Engineer: The target is a bacterial glycine cleavage system H protein, the lipoyl-bearing carrier in glycine breakdown. Our binder is a nanobody directed at a site made of loops, helices and strands.

Target sequence: MSNPNLKFARTHEWVLSEGETAKVGISDFAVKELTDLVFMQLPGVGSEMKVGEVFGEVESVKAVSDLYGPVSGTVAAVNSELPGNLQWLSDDPFGKGWIAEIKLADRKELEALMSQDEYVKFCESQAH

Starting nanobody: EVQLVESGGGLVQPGGSLRLSCAASGRTFNIVEMGWFRQAPGKGRELVASIAKFLGLTYYPDSVEGRFTISRDNAKRMVYLQMNSLRAEDTAVYYCAAVENVGAKPDYDYWGQGTQVTVSS

Structure prediction before any mutation:
Amino acid sequence: MSNPNLKFARTHEWVLSEGETAKVGISDFAVKELTDLVFMQLPGVGSEMKVGEVFGEVESVKAVSDLYGPVSGTVAAVNSELPGNLQWLSDDPFGKGWIAEIKLADRKELEALMSQDEYVKFCESQAH
Amino acid sequence: EVQLVESGGGLVQPGGSLRLSCAASGRTFNIVEMGWFRQAPGKGRELVASIAKFLGLTYYPDSVEGRFTISRDNAKRMVYLQMNSLRAEDTAVYYCAAVENVGAKPDYDYWGQGTQVTVSS
Repeated sequence: MSNPNLKFARTHEWVLSEGETAKVGISDFAVKELTDLVFMQLPGVGSEMKVGEVFGEVESVKAVSDLYGPVSGTVAAVNSELPGNLQWLSDDPFGKGWIAEIKLADRKELEALMSQDEYVKFCESQAH
Repeated sequence: EVQLVESGGGLVQPGGSLRLSCAASGRTFNIVEMGWFRQAPGKGRELVASIAKFLGLTYYPDSVEGRFTISRDNAKRMVYLQMNSLRAEDTAVYYCAAVENVGAKPDYDYWGQGTQVTVSS
């Protein structure tokens, strides 16, 4: 039974919507593939997130990965403790691992994203 | 806005190899996935390989797995398809395609003109 408010982008960001706001993070699949995380750049509070545009980055010992806006909105809050607690991305990726909370500009953009079940199937197709 | 140009197709014997190239130009920074599709006569287009911007993760359907390899050279803005152990059923027009959209829709946003691959004795 998947959470209908939890959606995923092809670029591995998750969105957990609650009314007119949403929290955004990176998926457990992406964290696992990146391995040991060493750096994260958060977006600025008050900045604009736009679907398909870079809003931050994460770095592991293996690679640097850009974070792409899964939806559009204004950044209302950021998890300011997260860069000092990167283990949260591994330990609690959908909870303490939240990156930004946004005020959604267009709730219809959520309809373009994958459900959790669709995302699991997508990730299985990427396992080479 | 993004242009894709394939090359490297031709005639090859069964069991042979070919390497296809795809040159990307234009506003390529937002491309999050590239892929190769093929279309045999009388059939629809089918995906035969893809490569994601995220960690370079690749996908292959069962029909080509182990025989085809997708790779990229970001500095040259090139994507390649190495095709080994070619069979007659691999005969098709091969298309390079690119994704700019982060959503779930299966459609690629940009397409090349295609390059013919013919596997025949």

How do they meet?

Analyst: Numbering runs sequentially along each chain, not by an antibody scheme. In the binder's CDR1, Val32 rests against target Thr11 and Tyr68, and binder Glu33 forms a salt bridge with target Arg10. In CDR2, Lys53 hydrogen-bonds to target Tyr68, while Phe54, Leu55 and Leu57 cover a patch around target His12, Phe29, Glu33 and Leu34. CDR3 makes backbone hydrogen bonds to target Arg10 and Ala112. All structures and binding effects here are computed and would need experimental confirmation.

Engineer: Does E33Q+K53F+L55V leave binding unchanged?

Analyst: No, predicted binding falls sharply. Glutamine lacks the charge that pairs binder Glu33 with target Arg10, phenylalanine cannot make lysine's hydrogen bond to target Tyr68, and valine has less reach toward target Glu33 and Leu34. Any of these could matter, but the mutant has no reliable pose to inspect.

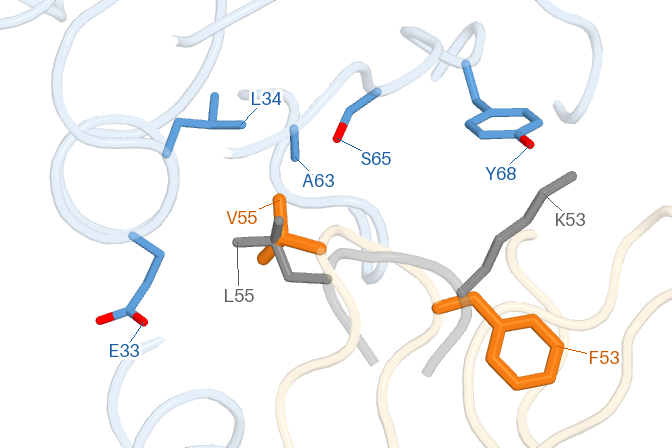
L55V and K53F near target Glu33, Leu34 and Tyr68, with old side chains gray, new ones orange and target residues blue. In every panel, a dashed line is a polar contact in that particular model; some don't hold up in repeat predictions, and the text doesn't count them.

Engineer: Suppose F54M+L57N+K105R were present. Would the nanobody become a poorer binder?

Analyst: Yes, a much poorer one in the prediction, with no dependable placement. Binder Phe54 normally nestles among target His12, Ala30, Glu33, Leu34 and Ser65, and binder Leu57 lies against target Phe29. A flexible methionine and a polar asparagine may fit those surfaces badly. Binder Lys105 has only glancing contacts to lose.

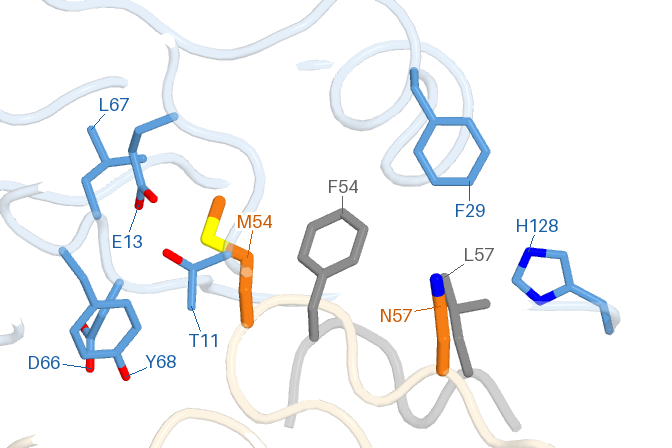
F54M and L57N with target Thr11, Phe29 and Tyr68.

Engineer: Does F54R+L55I+K105R make it stickier?

Analyst: No, it is predicted to be far less sticky, and its position is uncertain. Arginine brings a charge where the binder's Phe54 ring sat, and isoleucine changes the branching beside target Glu33 and Leu34. Disturbed CDR2 packing is a plausible cause.

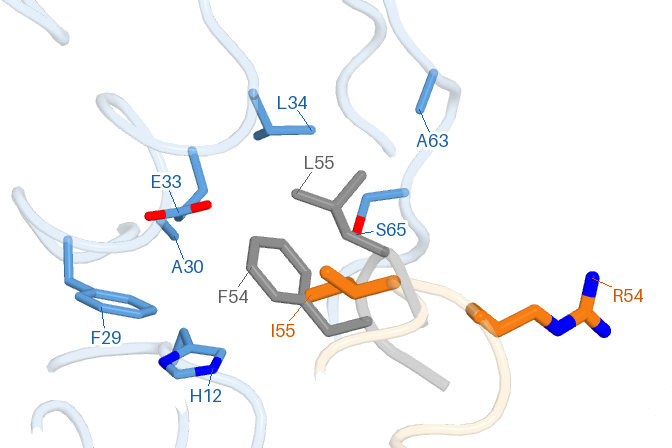
F54R and L55I laid onto the earlier design's pose, near target His12, Glu33 and Leu34.

Engineer: Would T58F+V102Y+G103Y be preferred over the working design?

Analyst: No, the working design is expected to bind far better. Binder Val102 touches target Ala9 and pairs its backbone with target Arg10, so two tyrosines may crowd this close approach. Binder Thr58 only brushes the target's tail. Without a trustworthy pose, crowding remains a guess.

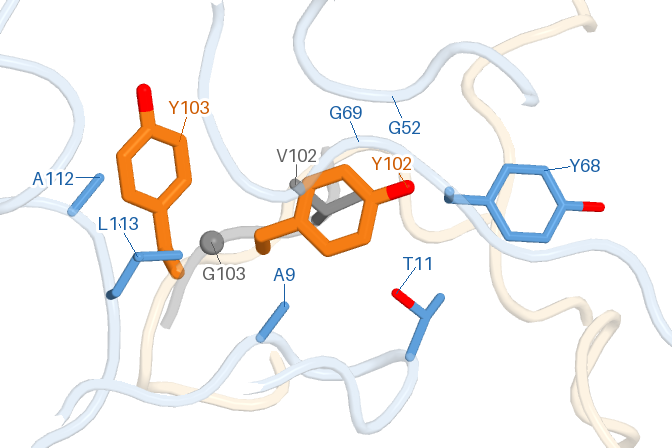
V102Y and G103Y with target Ala9, Tyr68 and Ala112.

Engineer: Does V32I+K53A+L55A strengthen the hold?

Analyst: No, modelled binding weakens. Binder Ile32 contacts target Arg10 and Thr11 instead of Thr11 and Tyr68, and binder Ala53 loses the hydrogen bond to that tyrosine. Binder Ala55 trades packing against target Glu33 and Leu34 for a backbone hydrogen bond to target Ser65, while binder Phe54 also loses that glutamate. The new bond apparently cannot cover the losses, so we keep the starting sequence.

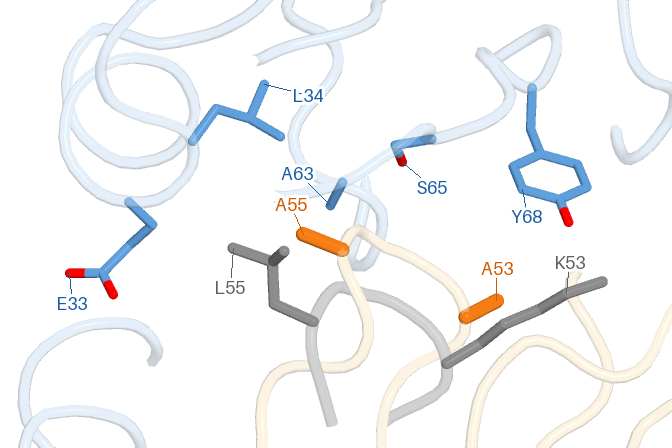
L55A and K53A with target Glu33, Leu34, Ser65 and Tyr68.

Engineer: Does V32I+L57F+E100K leave binding unchanged?

Analyst: No, predicted binding goes up, and this becomes the working design. Binder Phe57 keeps leucine's contact with target Phe29 and adds target Glu33, Gln126 and His128. On the binder, Ile32 keeps valine's partners, Lys100 just grazes target Gly52, Lys53 gains a salt bridge to target Asp66, and Tyr59 loses its packing against target Ser125. The broader aromatic surface is a likely contributor, though no replacement is isolated.

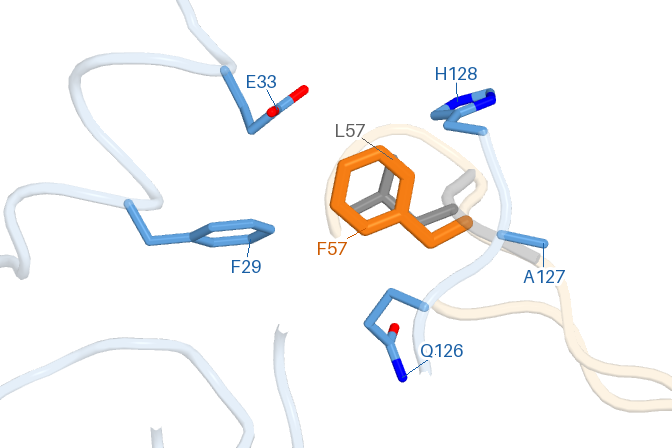
L57F with target Phe29, Glu33, Gln126 and His128.

Engineer: Suppose we add F54N+F57Q+T58H. Is it a poorer binder?

Analyst: Yes, far poorer by the prediction, with no settled pose. Both CDR2 rings that cover the target's Phe29 to Leu34 stretch become polar amides, probably sacrificing hydrophobic burial. Binder Thr58's backbone bond to target Ala127 could in principle survive as histidine, but only if the loop stays put.

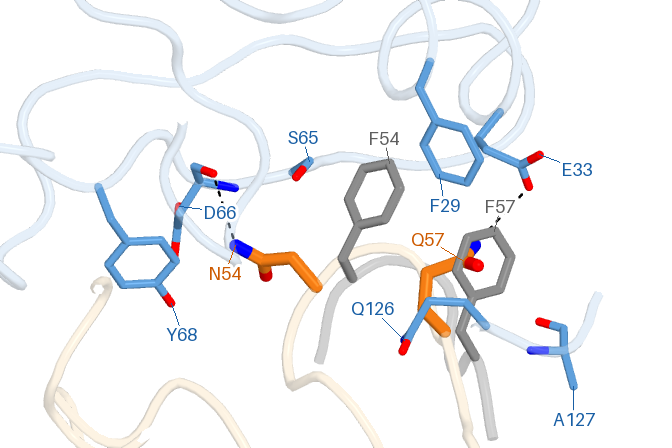
F54N and F57Q with target Phe29, Glu33, Ser65 and Gln126.

Engineer: Does K53V+F57L+A104I make the nanobody stickier?

Analyst: No, it is computed to be much less sticky, and the pose shifts. Binder Val53 loses the polar links to target Asp66 and Tyr68, while binder Leu57 retains only target Phe29. In CDR3, Ile104 loses alanine's backbone bonds to target Arg10 and Ala112, and Val102 lets go of target Ala9 and Arg10. A bulky residue at 104 may keep that loop from seating.

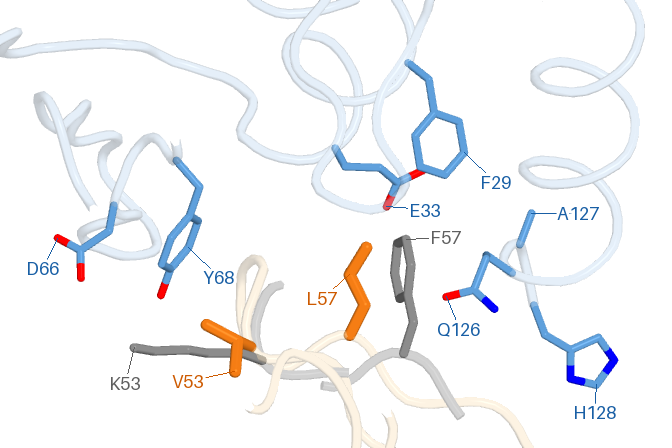
F57L and K53V with target Phe29, Asp66 and Tyr68.

Engineer: Would F54Y+Y59H+V102E be preferred for engaging the target?

Analyst: No, the predictions strongly favor the working design and cannot place this mutant reliably. Tyrosine adds a hydroxyl to the well-surrounded binder Phe54 ring, and glutamate puts a charge where valine meets target Ala9. Either group could be costly to bury. Binder Tyr59 has only marginal contact with target Ser125 beforehand.

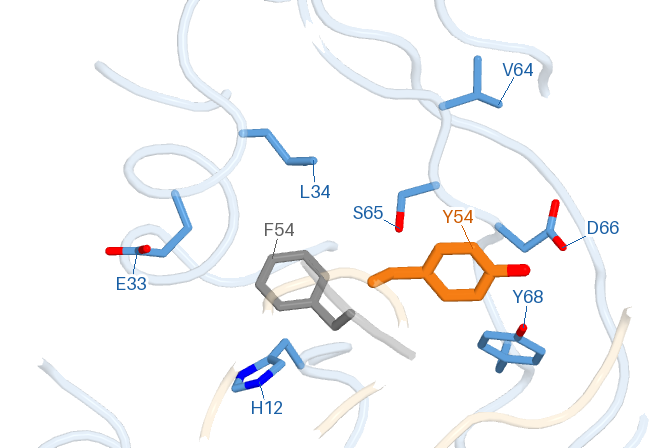
F54Y with target His12, Glu33, Leu34 and Ser65.

Engineer: Does F29Y+L55G+P106A strengthen the binder's grip?

Analyst: No, the predicted grip is far weaker, and no clear pose emerges. Glycine removes the side chain lying against target Glu33 and Leu34, and alanine replaces the proline resting on target Arg10. Both could also loosen their loops. Binder Phe29 only skims target Tyr68, so the effect of its replacement is unclear.

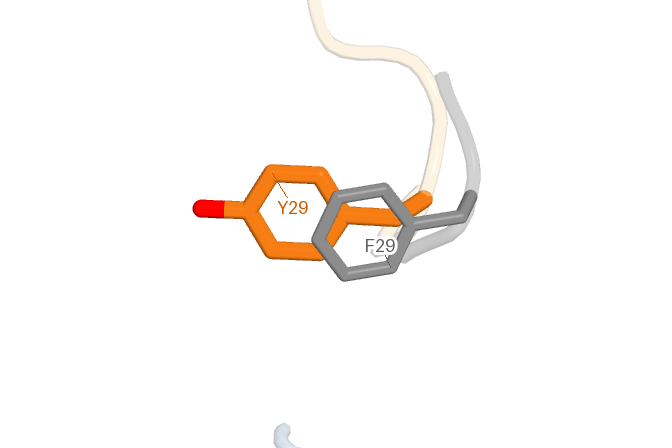
F29Y laid onto the earlier design's pose, with no target residue close enough to draw.

Engineer: Does K53S+V99D+D109A leave binding where it is?

Analyst: No, computed binding rises, and all three replacements carry forward. Binder Asp99 forms a salt bridge with target Arg10, where valine had no steady contact. The backbones of binder Asn101 and Gly103 also bond to that arginine, and binder Val102 gains target Gly52. Binder Ser53 gives up lysine's links to target Asp66 and Tyr68, while position 109 stays off the interface. Better enclosure of the arginine plausibly outweighs that loss, though the replacements cannot be credited separately.

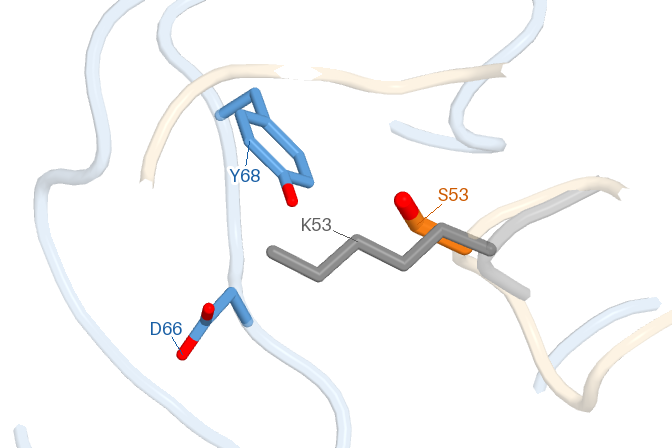
K53S with target Asp66 and Tyr68.

Engineer: Suppose V102I+G103A+A104S were present. Would binding be poorer?

Analyst: Yes, it is predicted to be poorer. Binder Ile102 keeps valine's contacts and adds target Thr11, Val51, Tyr68 and Pro70, and binder Ser104 adds a hydrogen bond to the backbone of target Ala112. However, binder Ala103 touches that alanine and loses glycine's bond to target Arg10. The loop may need glycine's backbone freedom; added contacts alone do not guarantee improvement.

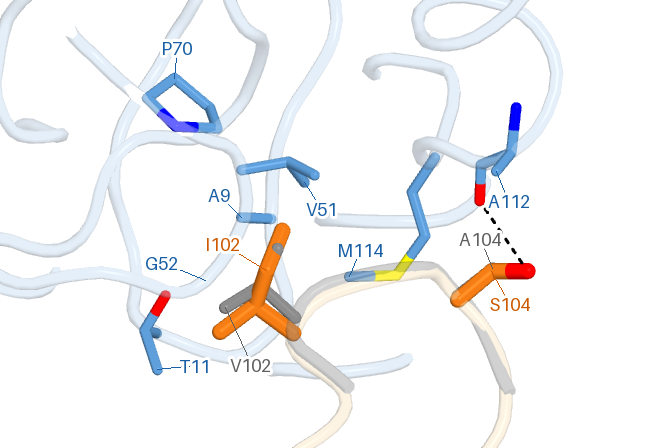
V102I and A104S with target Ala9, Val51, Pro70 and Ala112.

Engineer: Does F29D alone make the binder stickier?

Analyst: Yes, stickier in the prediction, so it joins the working design. Binder Phe29 only brushes target Val54, Asp66 and Tyr68. The aspartate sits near target Glu53, which should be repulsive, but binder Arg27 gains a salt bridge to that glutamate. The benefit belongs to this replacement, although its route seems indirect, perhaps a repositioning of CDR1.

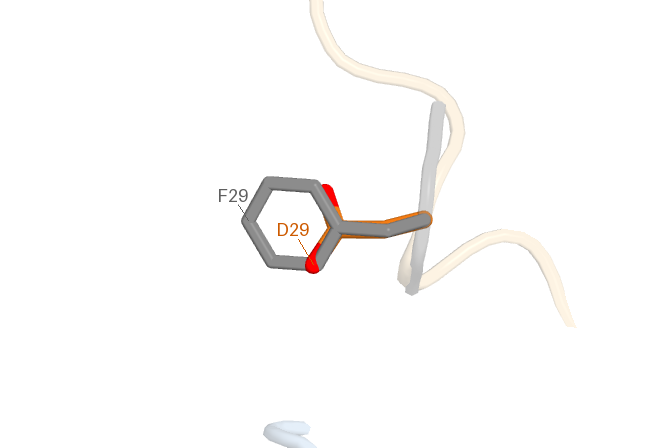
F29D, with no target residue near enough to be shown.

Engineer: Would D29F+L55A+F57L be preferred over that design?

Analyst: No, the working design is modelled to bind far better. With phenylalanine back at 29, binder Arg27 loses its bridge to target Glu53. Binder Ala55 again swaps side-chain packing for a backbone bond to target Ser65, and binder Leu57 gives up target Glu33 and Gln126. Losses in both loops probably add up.

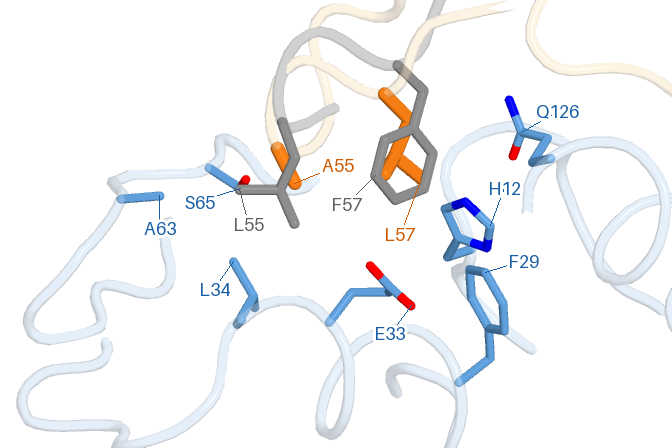
F57L and L55A with target Phe29, Glu33, Leu34 and Ser65.

Engineer: Does D29L+F54Y+F57L strengthen the hold?

Analyst: No, predicted binding gets much weaker. Binder Tyr54 lies against target Thr11 and His12, abandoning target Ala30, Glu33 and Leu34, and binder Leu57 makes only faint contact. Binder Asn30 picks up target Gly52, Glu53 and Val54, but the binder's Arg27 bridge disappears again. Those new contacts seem a poor substitute for the bridge and the aromatic packing.

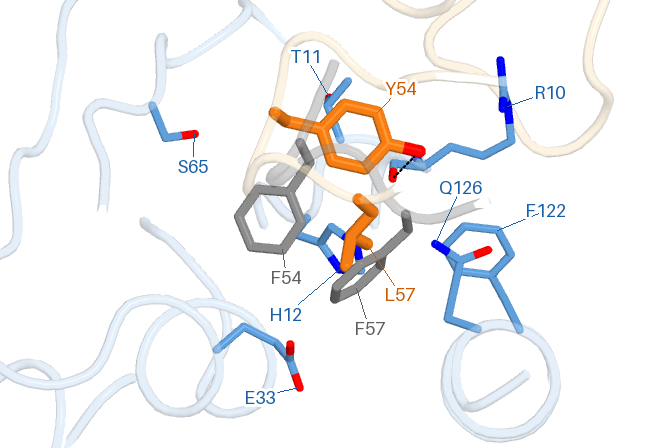
F54Y and F57L with target Thr11, His12, Glu33 and Gln126.

Engineer: Does R27Y+F57M+P106W leave binding unchanged?

Analyst: No, computed binding goes down. Binder Tyr27 loses the bridge to target Glu53, although binder Asp29 also escapes that like charge. Binder Met57 keeps target Phe29 and Glu33 but misses Gln126, while binder Trp106 keeps target Arg10 and adds target Phe122. The lost bridge and ring may outweigh these gains.

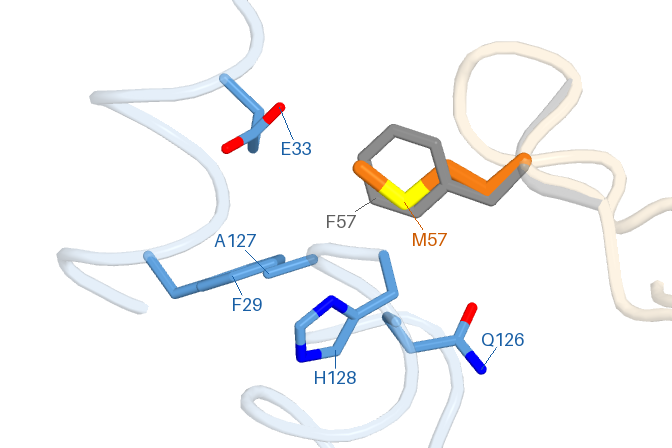
F57M with target Phe29, Glu33 and Gln126.

Engineer: Which design comes out best overall?

Analyst: The one carrying F29D+V32I+K53S+L57F+V99D+E100K+D109A. It is predicted to bind far better than the start, with a confidently modelled interface.

Final nanobody: EVQLVESGGGLVQPGGSLRLSCAASGRTDNIIEMGWFRQAPGKGRELVASIASFLGFTYYPDSVEGRFTISRDNAKRMVYLQMNSLRAEDTAVYYCAADKNVGAKPDYAYWGQGTQVTVSS

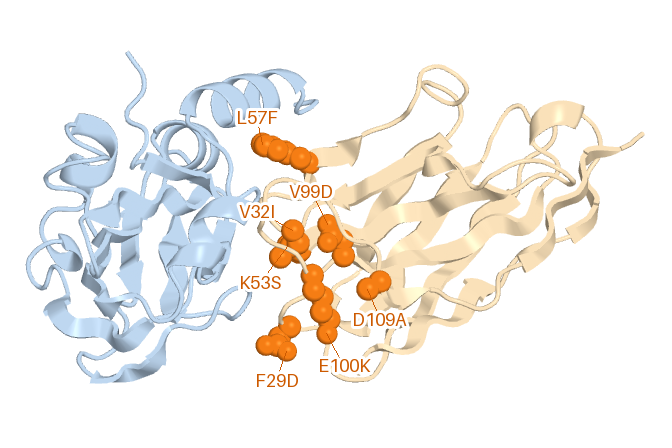
The whole final complex, with the target pale blue, the binder pale orange and side chains that differ from the start as orange spheres.

Engineer: So what does this target want from a binder?

Analyst: The predictions favor surrounding target Arg10 with acidic side chains at binder positions 33 and 99, backbone hydrogen bonds from 101 to 103, and proline at 106. Compact binder residues, Val102, Gly103 and Ala104, appear to suit the close approach to target Ala9 and Ala112.

They also favor a hydrophobic CDR2, with Phe54, Leu55 and Phe57 covering the patch around target Phe29, Glu33 and Leu34. In CDR1, Ile32 covers target Thr11 and Tyr68, and Asp29 is preferred to phenylalanine, apparently helping binder Arg27 reach target Glu53. Lysine at binder position 53 is dispensable, at least alongside Asp99 and Ala109.

They disfavor replacing either CDR2 phenylalanine, shortening binder Leu55, or adding bulk or charge at binder positions 102 to 104. Those warnings come from combined replacements, so they are firmer for each patch than for any single residue.